# Antibody substitutions at the surface of holo-[acyl-carrier-protein] synthase

On bacterial holo-[acyl-carrier-protein] synthase, this antibody Fv covers a patch made mostly of helices and a neighbouring loop. Arginines and phenylalanines sit side by side here, so the binder meets both positive charge and oily surface.

Target sequence: MIFGIGTDIVRVGRMQEDLDRFGDRFSERILTSGELLDFRKNANKANFLARRFAAKEATVKAMGTGFRDGIQLHDIEVTHDAQGKPILAFHGRAQEFLQAKNIAVAHISLADEKDHAVAFVTLETN

Starting Fv: VH: QVQLVQSGAEVKKPGASVKVSCKAFGYTFTSYDIHWVRQAPGQGLEWVGWIDPKDGLTNYAQKFQGRVTMTRDTSISTAYMELSRLRSDDTAVYYCARSTKWYSEFNIWGQGTMVTVSS VL: DIQMTQSPSSVSASVGDRVTIACRASESVIDFLNWYQQRPGKAPQLLIYAASTLQSGVPSRFSGSGSGTDFTLTINSLQPEDFATYYCQQTVFIEVTFGGGTKLEIK

In silico complex, binder last:
Amino acid sequence: MIFGIGTDIVRVGRMQEDLDRFGDRFSERILTSGELLDFRKNANKANFLARRFAAKEATVKAMGTGFRDGIQLHDIEVTHDAQGKPILAFHGRAQEFLQAKNIAVAHISLADEKDHAVAFVTLETN
Amino acid sequence: QVQLVQSGAEVKKPGASVKVSCKAFGYTFTSYDIHWVRQAPGQGLEWVGWIDPKDGLTNYAQKFQGRVTMTRDTSISTAYMELSRLRSDDTAVYYCARSTKWYSEFNIWGQGTMVTVSS
Amino acid sequence: DIQMTQSPSSVSASVGDRVTIACRASESVIDFLNWYQQRPGKAPQLLIYAASTLQSGVPSRFSGSGSGTDFTLTINSLQPEDFATYYCQQTVFIEVTFGGGTKLEIK
Repeated sequence: MIFGIGTDIVRVGRMQEDLDRFGDRFSERILTSGELLDFRKNANKANFLARRFAAKEATVKAMGTGFRDGIQLHDIEVTHDAQGKPILAFHGRAQEFLQAKNIAVAHISLADEKDHAVAFVTLETN
Repeated sequence: QVQLVQSGAEVKKPGASVKVSCKAFGYTFTSYDIHWVRQAPGQGLEWVGWIDPKDGLTNYAQKFQGRVTMTRDTSISTAYMELSRLRSDDTAVYYCARSTKWYSEFNIWGQGTMVTVSS
Repeated sequence: DIQMTQSPSSVSASVGDRVTIACRASESVIDFLNWYQQRPGKAPQLLIYAASTLQSGVPSRFSGSGSGTDFTLTINSLQPEDFATYYCQQTVFIEVTFGGGTKLEIK
């Protein structure tokens, strides 16, 4: 049963502007330590950041309540399976929220072009 | 005890400069950014800029570009803000504040320094 | 620059009331939204960071929520010491913007 859906679109140019000005200070603000490892390997830094920004926003929209009760951005992490498919991982207060709402499955799809990145997230109860 | 202690009130004439100090106590000075915020009488909070004490990297609000300089002396755990070419509308209380690295919340504030610009 | 709009600009309420203050960003700030209390003649003090995380020592009657562009600060069961001005602040892109403030007057 679908608990919620969320989508978000992010302008790549905004990420590039901040990355050019502040480098690691900017990327470390958005990304978890695990995501930073993937970021450092990725040639298209601004597009990578735009996808992660969109992913985290879409996830929070799918949760339906916004940030509350100490849920934080870095509780939401994008990882990958063995085939490179993006997978959402949840930590801390966000993980507790999913457990309390009986949310068992999260799906994410990411896409980008030169100028924009988009994320789409669905959360399912069991 | 973690605290920020600022220099005393200043009275300046238009066209002059002012340099406000902010001394840190009770924590590792280079581990947190220092922000400067001003508040004109009866008005809201206005961000001026920040400095990273570790390497001296700064970022200034566009309104203050070219008039503000933020520096630090890590040997005495002190940050400075210098505002030049003062105008009467620069009259305000100037605060320093320590921010965390991730969410940049200002969890420690100085007591404020009144800068009065008058003929 | 991201514009931060607070509403209302002022509010009067009685001890024991519930008050909600809104903050709207011109662009998404995710959860990079902080709240401050400033009592007359004093420096601001941090209440809430990361949209909903209470700073240590802040009474539990304060709470924050929101995401993206729309955020609220809620004060349950107002106390006389809650008379102050409240500011939201965004920090998402390393530049900082404060809201215009909300003055809370206790009847």

HC and LC mark the binder's heavy and light chains, and numbering runs sequentially along each chain rather than following an antibody scheme. Every structure and binding effect here is computed, not measured. Each variant is built on the best design so far, called the current lead, and compared with it.

## 1. What does HC Ser104 to Tyr do?

Result: With Tyr104, the modelled interface improves, and this variant becomes the current lead.

In CDR-H3, the serine hydrogen bonds to target Arg29. Tyrosine instead lies against Arg29 and hydrogen bonds to target Arg25. Its broad ring suits an arginine's long side chain, which may outweigh two losses: the contact of LC Ile94 with target Arg25, and the salt bridge from LC Glu95 to target Arg21.

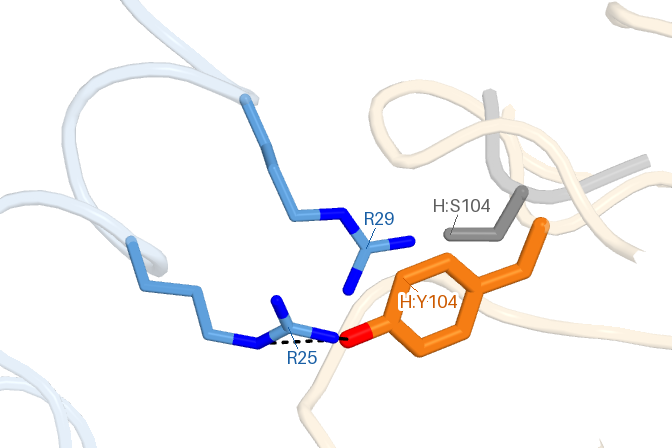
HC Ser104 to Tyr, with the old side chain in gray, the new one in orange, and target Arg25 and Arg29 in blue. In every panel, a dashed line is a polar contact in that particular model; the discussion ignores those that don't recur across predictions.

## 2. How does LC Ser52 to Tyr fare?

Result: Tyr52 is predicted to impair binding severely, so serine stays.

This CDR-L2 serine rests against target Arg68 and hydrogen bonds to the backbone of Arg68 and Gly70 in the target loop. The variant cannot be placed reliably on the target. So close an approach to a backbone probably leaves little room for a ring.

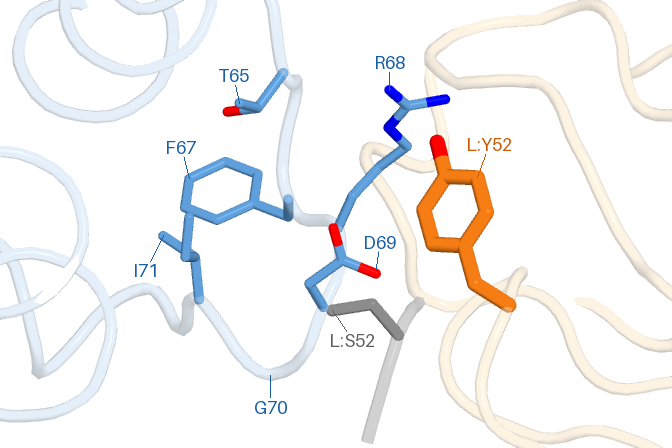
LC Ser52 to Tyr, with target Phe67, Arg68, Asp69 and Gly70.

## 3. What follows from HC Trp50 to Gln?

Result: The Gln50 variant ranks far worse and is dropped.

The CDR-H2 tryptophan lies against target Phe22 and Arg25. With glutamine, the prediction settles on no dependable arrangement. A smaller, polar side chain is probably a poor replacement for the broad aromatic face offered to these residues.

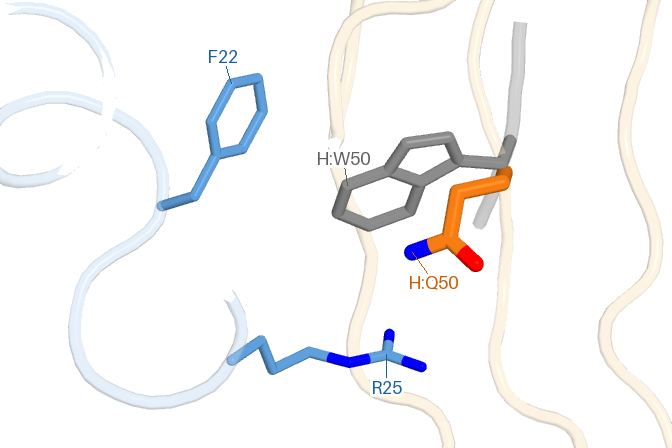
HC Trp50 to Gln, with target Phe22 and Arg25.

## 4. What happens with LC Val29 to Ile?

Result: With Ile29, predicted binding is essentially unchanged, and the current lead keeps valine.

This CDR-L1 valine has no consistent contact with the target, and isoleucine only grazes target Glu57. The extra carbon appears to add little useful surface.

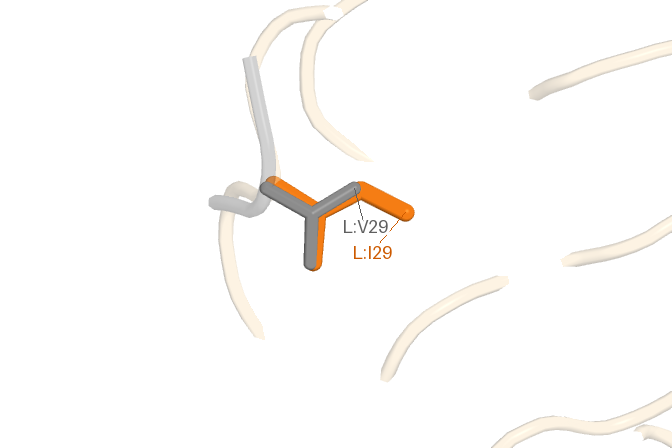
LC Val29 to Ile, with no target residue near enough to be drawn.

## 5. How does HC Trp102 to Lys fare?

Result: Lys102 is predicted to improve binding and is carried forward.

Both residues hydrogen bond to target Arg29 through their CDR-H3 backbone. Tryptophan leans on target His74, whereas lysine lies along Arg29. Elsewhere, LC Ser65 gains contact with target Arg68, and LC Ile94 with target Arg29. Charge does not explain a lysine doing well beside an arginine, but its flexible chain may let the interface settle more closely.

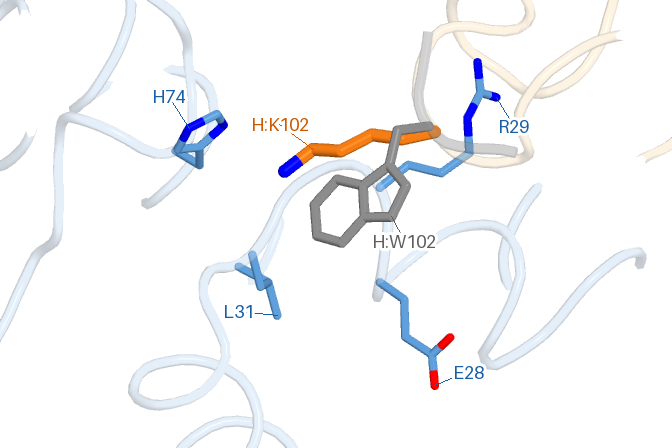
HC Trp102 to Lys, with target Glu28, Arg29, Leu31 and His74.

## 6. What do LC Asp31 to Ser and LC Thr91 to Asp do together?

Result: With Ser31 and Asp91, the modelled interface deteriorates sharply. Neither is kept.

Asp31 in CDR-L1 contacts target Phe67 and Leu73 and hydrogen bonds to the latter's backbone. Thr91 in CDR-L3 hydrogen bonds to target Arg29 through both backbone and side chain. The variant has no reliable placement. Disrupting either site could be costly, but the two effects cannot be separated.

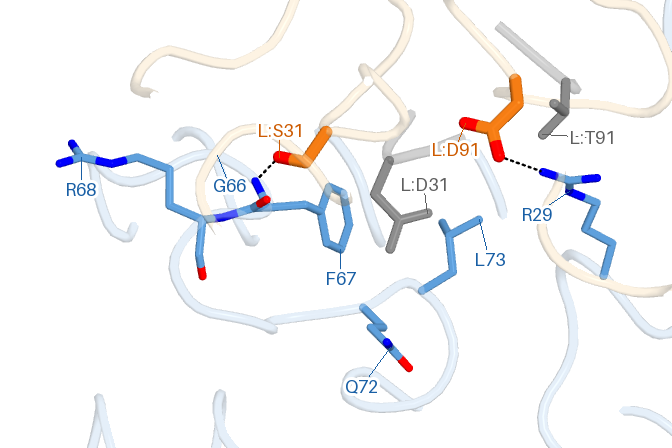
LC Asp31 to Ser and LC Thr91 to Asp, with target Arg29, Phe67, Gln72 and Leu73.

## 7. What follows from HC Asp33 to Tyr?

Result: The Tyr33 variant ranks better and becomes the current lead.

In CDR-H1, a salt bridge to target Arg25 gives way to a hydrogen bond, and HC Lys101 no longer sits close to that arginine's like charge. HC Lys102 gains a hydrogen bond to target His74, LC Ile94 trades target Phe26 for Glu17 and Asp18, and LC Thr91 loses its side-chain bond to target Arg29. The benefit may come from this wider rearrangement more than from the tyrosine itself.

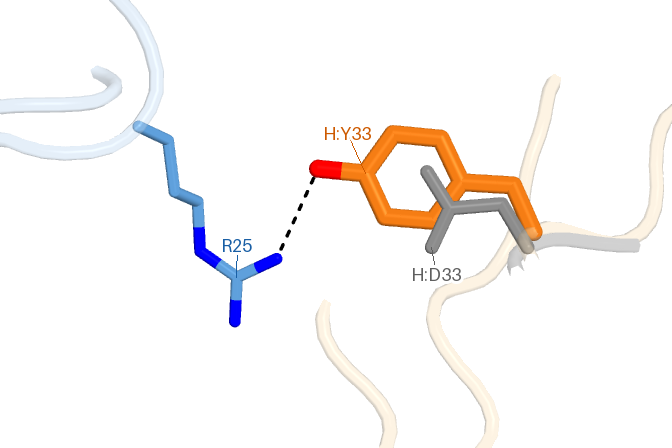
HC Asp33 to Tyr, with target Arg25.

## 8. What does LC Ser52 to Tyr do in the current lead?

Result: Predicted binding is greatly reduced by Tyr52 here too, and serine remains.

This time the new contacts can be read. Tyrosine touches target Phe67 and Arg68 and bonds to their backbones, but the serine's hydrogen bonds to target Gly70 disappear. LC Ser28, Asp31 and Ala50 also lose their packing against target Phe53, Leu73 and Gln72, respectively. The ring seems to make room for itself by displacing the light chain.

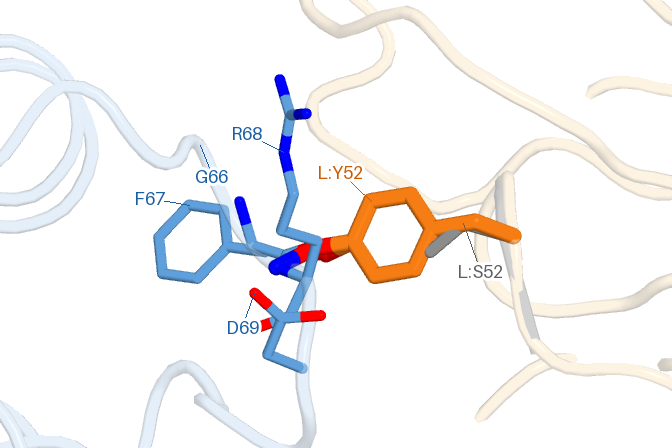
LC Ser52 to Tyr beside target Gly66 through Asp69, with the old binder laid onto the new pose.

## 9. How does LC Val29 to Tyr fare?

Result: The Tyr29 variant ranks far worse, leaving the current lead in place.

Valine now just brushes target Glu57, and tyrosine yields no trustworthy model of the complex. Since isoleucine is tolerated, a plausible explanation is that a much larger ring crowds CDR-L1 and disturbs its neighbours.

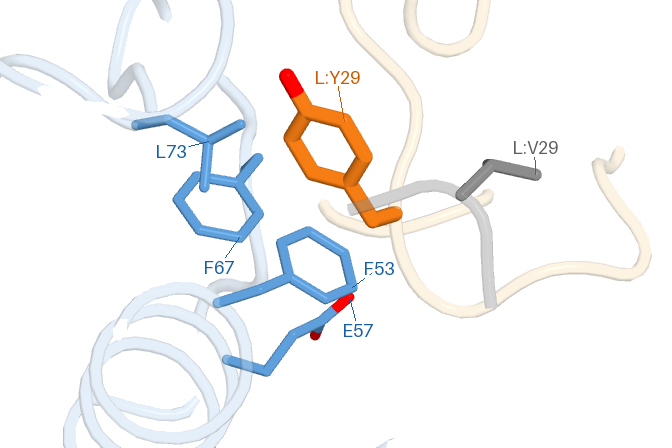
LC Val29 to Tyr, with target Phe53, Glu57, Phe67 and Leu73.

## 10. What happens with LC Asp31 to Trp and LC Ser52 to Gln?

Result: Trp31 and Gln52 together are predicted to impair binding heavily, and both are discarded.

The original short side chains hydrogen bond to the target backbone, LC Asp31 at Leu73 and LC Ser52 at Arg68 and Gly70. How the variant would sit is uncertain. Added bulk probably spoils that close fit, though neither substitution can be blamed alone.

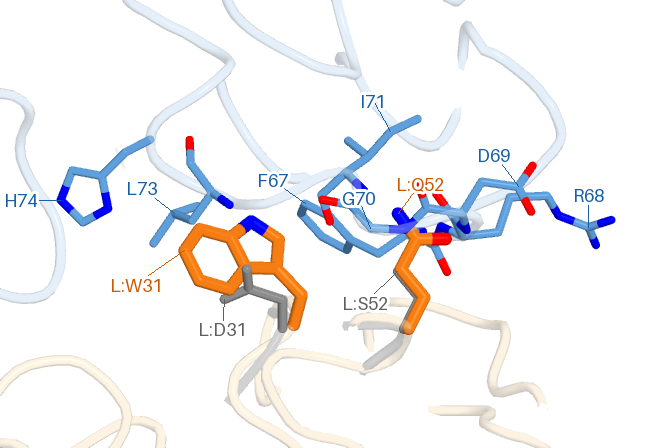
LC Asp31 to Trp and LC Ser52 to Gln near target Phe67, Arg68, Gly70 and Leu73, with the variant laid onto the earlier design's pose.

## 11. What do LC Ile30 to Leu and LC Ile94 to Met do together?

Result: Predicted binding is improved with Leu30 and Met94, and both join the current lead.

In CDR-L1, leucine keeps the contacts with target Phe53, Glu57 and Leu73 while exchanging Phe67 for Lys56. In CDR-L3, methionine still touches target Asp18 and Phe22 and now reaches Arg25, Phe26 and Arg29, giving up Glu17, Arg21 and a backbone hydrogen bond to Asp18.

LC Thr91 regains its side-chain bond to target Arg29, while LC Ser52 loses its backbone-to-backbone bond with target Gly70. Flexible methionine may follow the helix surface better, but the credit belongs to the pair.

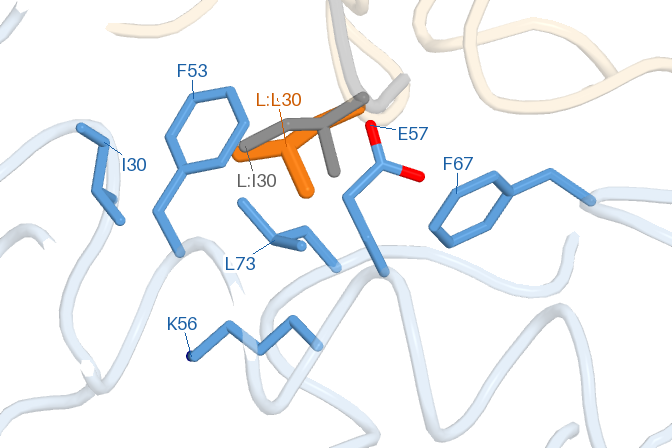
LC Ile30 to Leu, with target Phe53, Lys56, Glu57, Phe67 and Leu73.

## 12. What follows from HC Leu57 to Glu and HC Tyr104 to Phe?

Result: The variant with Glu57 and Phe104 ranks about the same and is not adopted.

In CDR-H2, leucine touches target Phe22 and Arg25, while glutamate keeps only Arg25 and forms no salt bridge. At HC position 104, either ring rests on target Arg29, suggesting that the hydroxyl is dispensable by this stage. HC Lys101 gains a backbone hydrogen bond to target Arg29, and LC Met94 loses target Asp18, so opposing effects may also cancel.

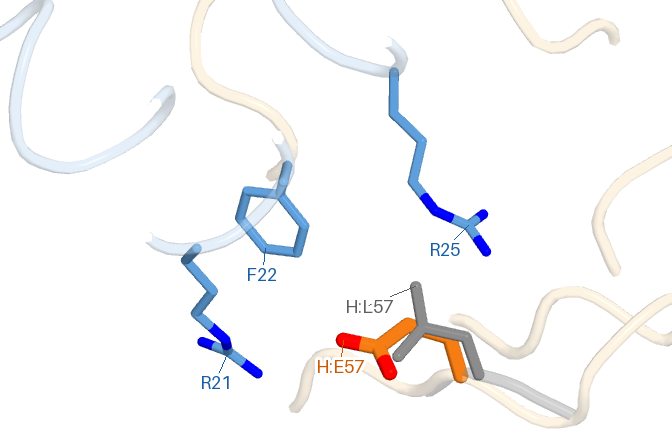
HC Leu57 to Glu, with target Arg21, Phe22 and Arg25.

## 13. What does HC Tyr33 to Asp do?

Result: With Asp33 restored, predicted binding is roughly unchanged, and the current lead retains tyrosine.

The hydrogen bond to target Arg25 goes, and aspartate makes no steady contact in its place. The contacts do not explain why tyrosine's earlier advantage has faded, though the light chain has changed in between.

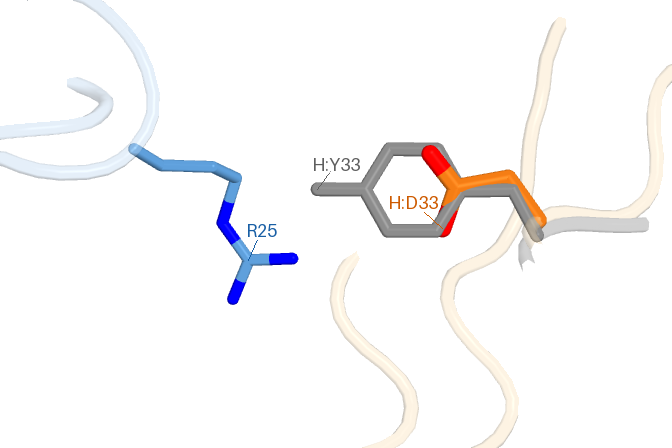
HC Tyr33 to Asp, with target Arg25.

## 14. How does LC Leu30 to His fare?

Result: The modelled interface deteriorates with His30, so leucine stays.

Leucine nestles among target Phe53, Lys56, Glu57 and Leu73. Histidine hydrogen bonds to Glu57 but packs only against Phe53. LC Phe32 shifts from target Leu73 to Phe53, which LC Val92 and Phe93 no longer touch. A flat, polar ring probably fills this largely oily site less well than leucine or isoleucine.

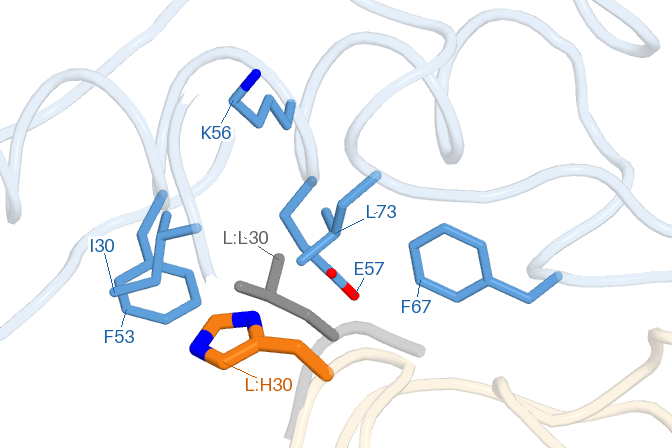
LC Leu30 to His, with target Phe53, Lys56, Glu57 and Leu73.

## The overall best design

Variant 11 is the best design, ranking far better than the start, with a confidently predicted interface. It carries HC Asp33 to Tyr, Trp102 to Lys and Ser104 to Tyr, plus LC Ile30 to Leu and Ile94 to Met.

Final Fv: VH: QVQLVQSGAEVKKPGASVKVSCKAFGYTFTSYYIHWVRQAPGQGLEWVGWIDPKDGLTNYAQKFQGRVTMTRDTSISTAYMELSRLRSDDTAVYYCARSTKKYYEFNIWGQGTMVTVSS VL: DIQMTQSPSSVSASVGDRVTIACRASESVLDFLNWYQQRPGKAPQLLIYAASTLQSGVPSRFSGSGSGTDFTLTINSLQPEDFATYYCQQTVFMEVTFGGGTKLEIK

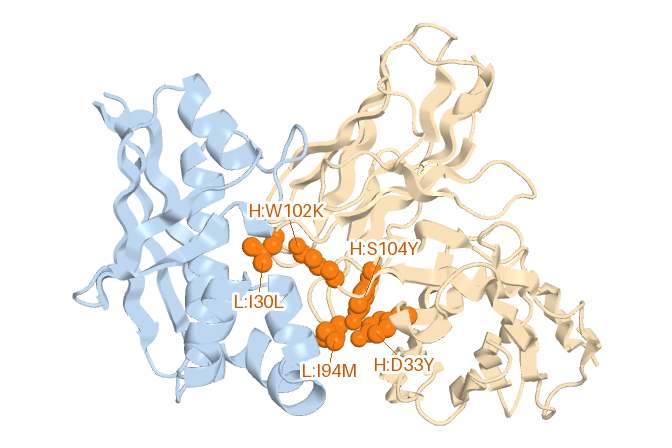
The whole final complex, with the target in pale blue, the binder in pale orange, and side chains that differ from the start as orange spheres.

## What this target wants from a binder

Against target Phe22, Arg25, Phe26 and Arg29, the predictions favor broad or flexible side chains: tryptophan at HC 50, an aromatic ring at HC 104, and lysine over tryptophan at HC 102. HC Asp52 and Asp55 supply salt bridges to target Arg25, but variants that add another acid near these arginines bring no predicted gain. HC 33 accepts tyrosine or aspartate in the final setting.

Near target Phe53 and Leu73, the predictions favor an aliphatic residue at LC 30, with leucine doing well when paired with methionine at LC 94. Along the target backbone from Phe67 to Leu73, they favor keeping short hydrogen-bonding residues, namely LC Ser52 and probably LC Asp31, which is only changed in paired substitutions. The choices to avoid are bulky rings at LC 29 and LC 52, histidine at LC 30, and glutamine in place of HC Trp50.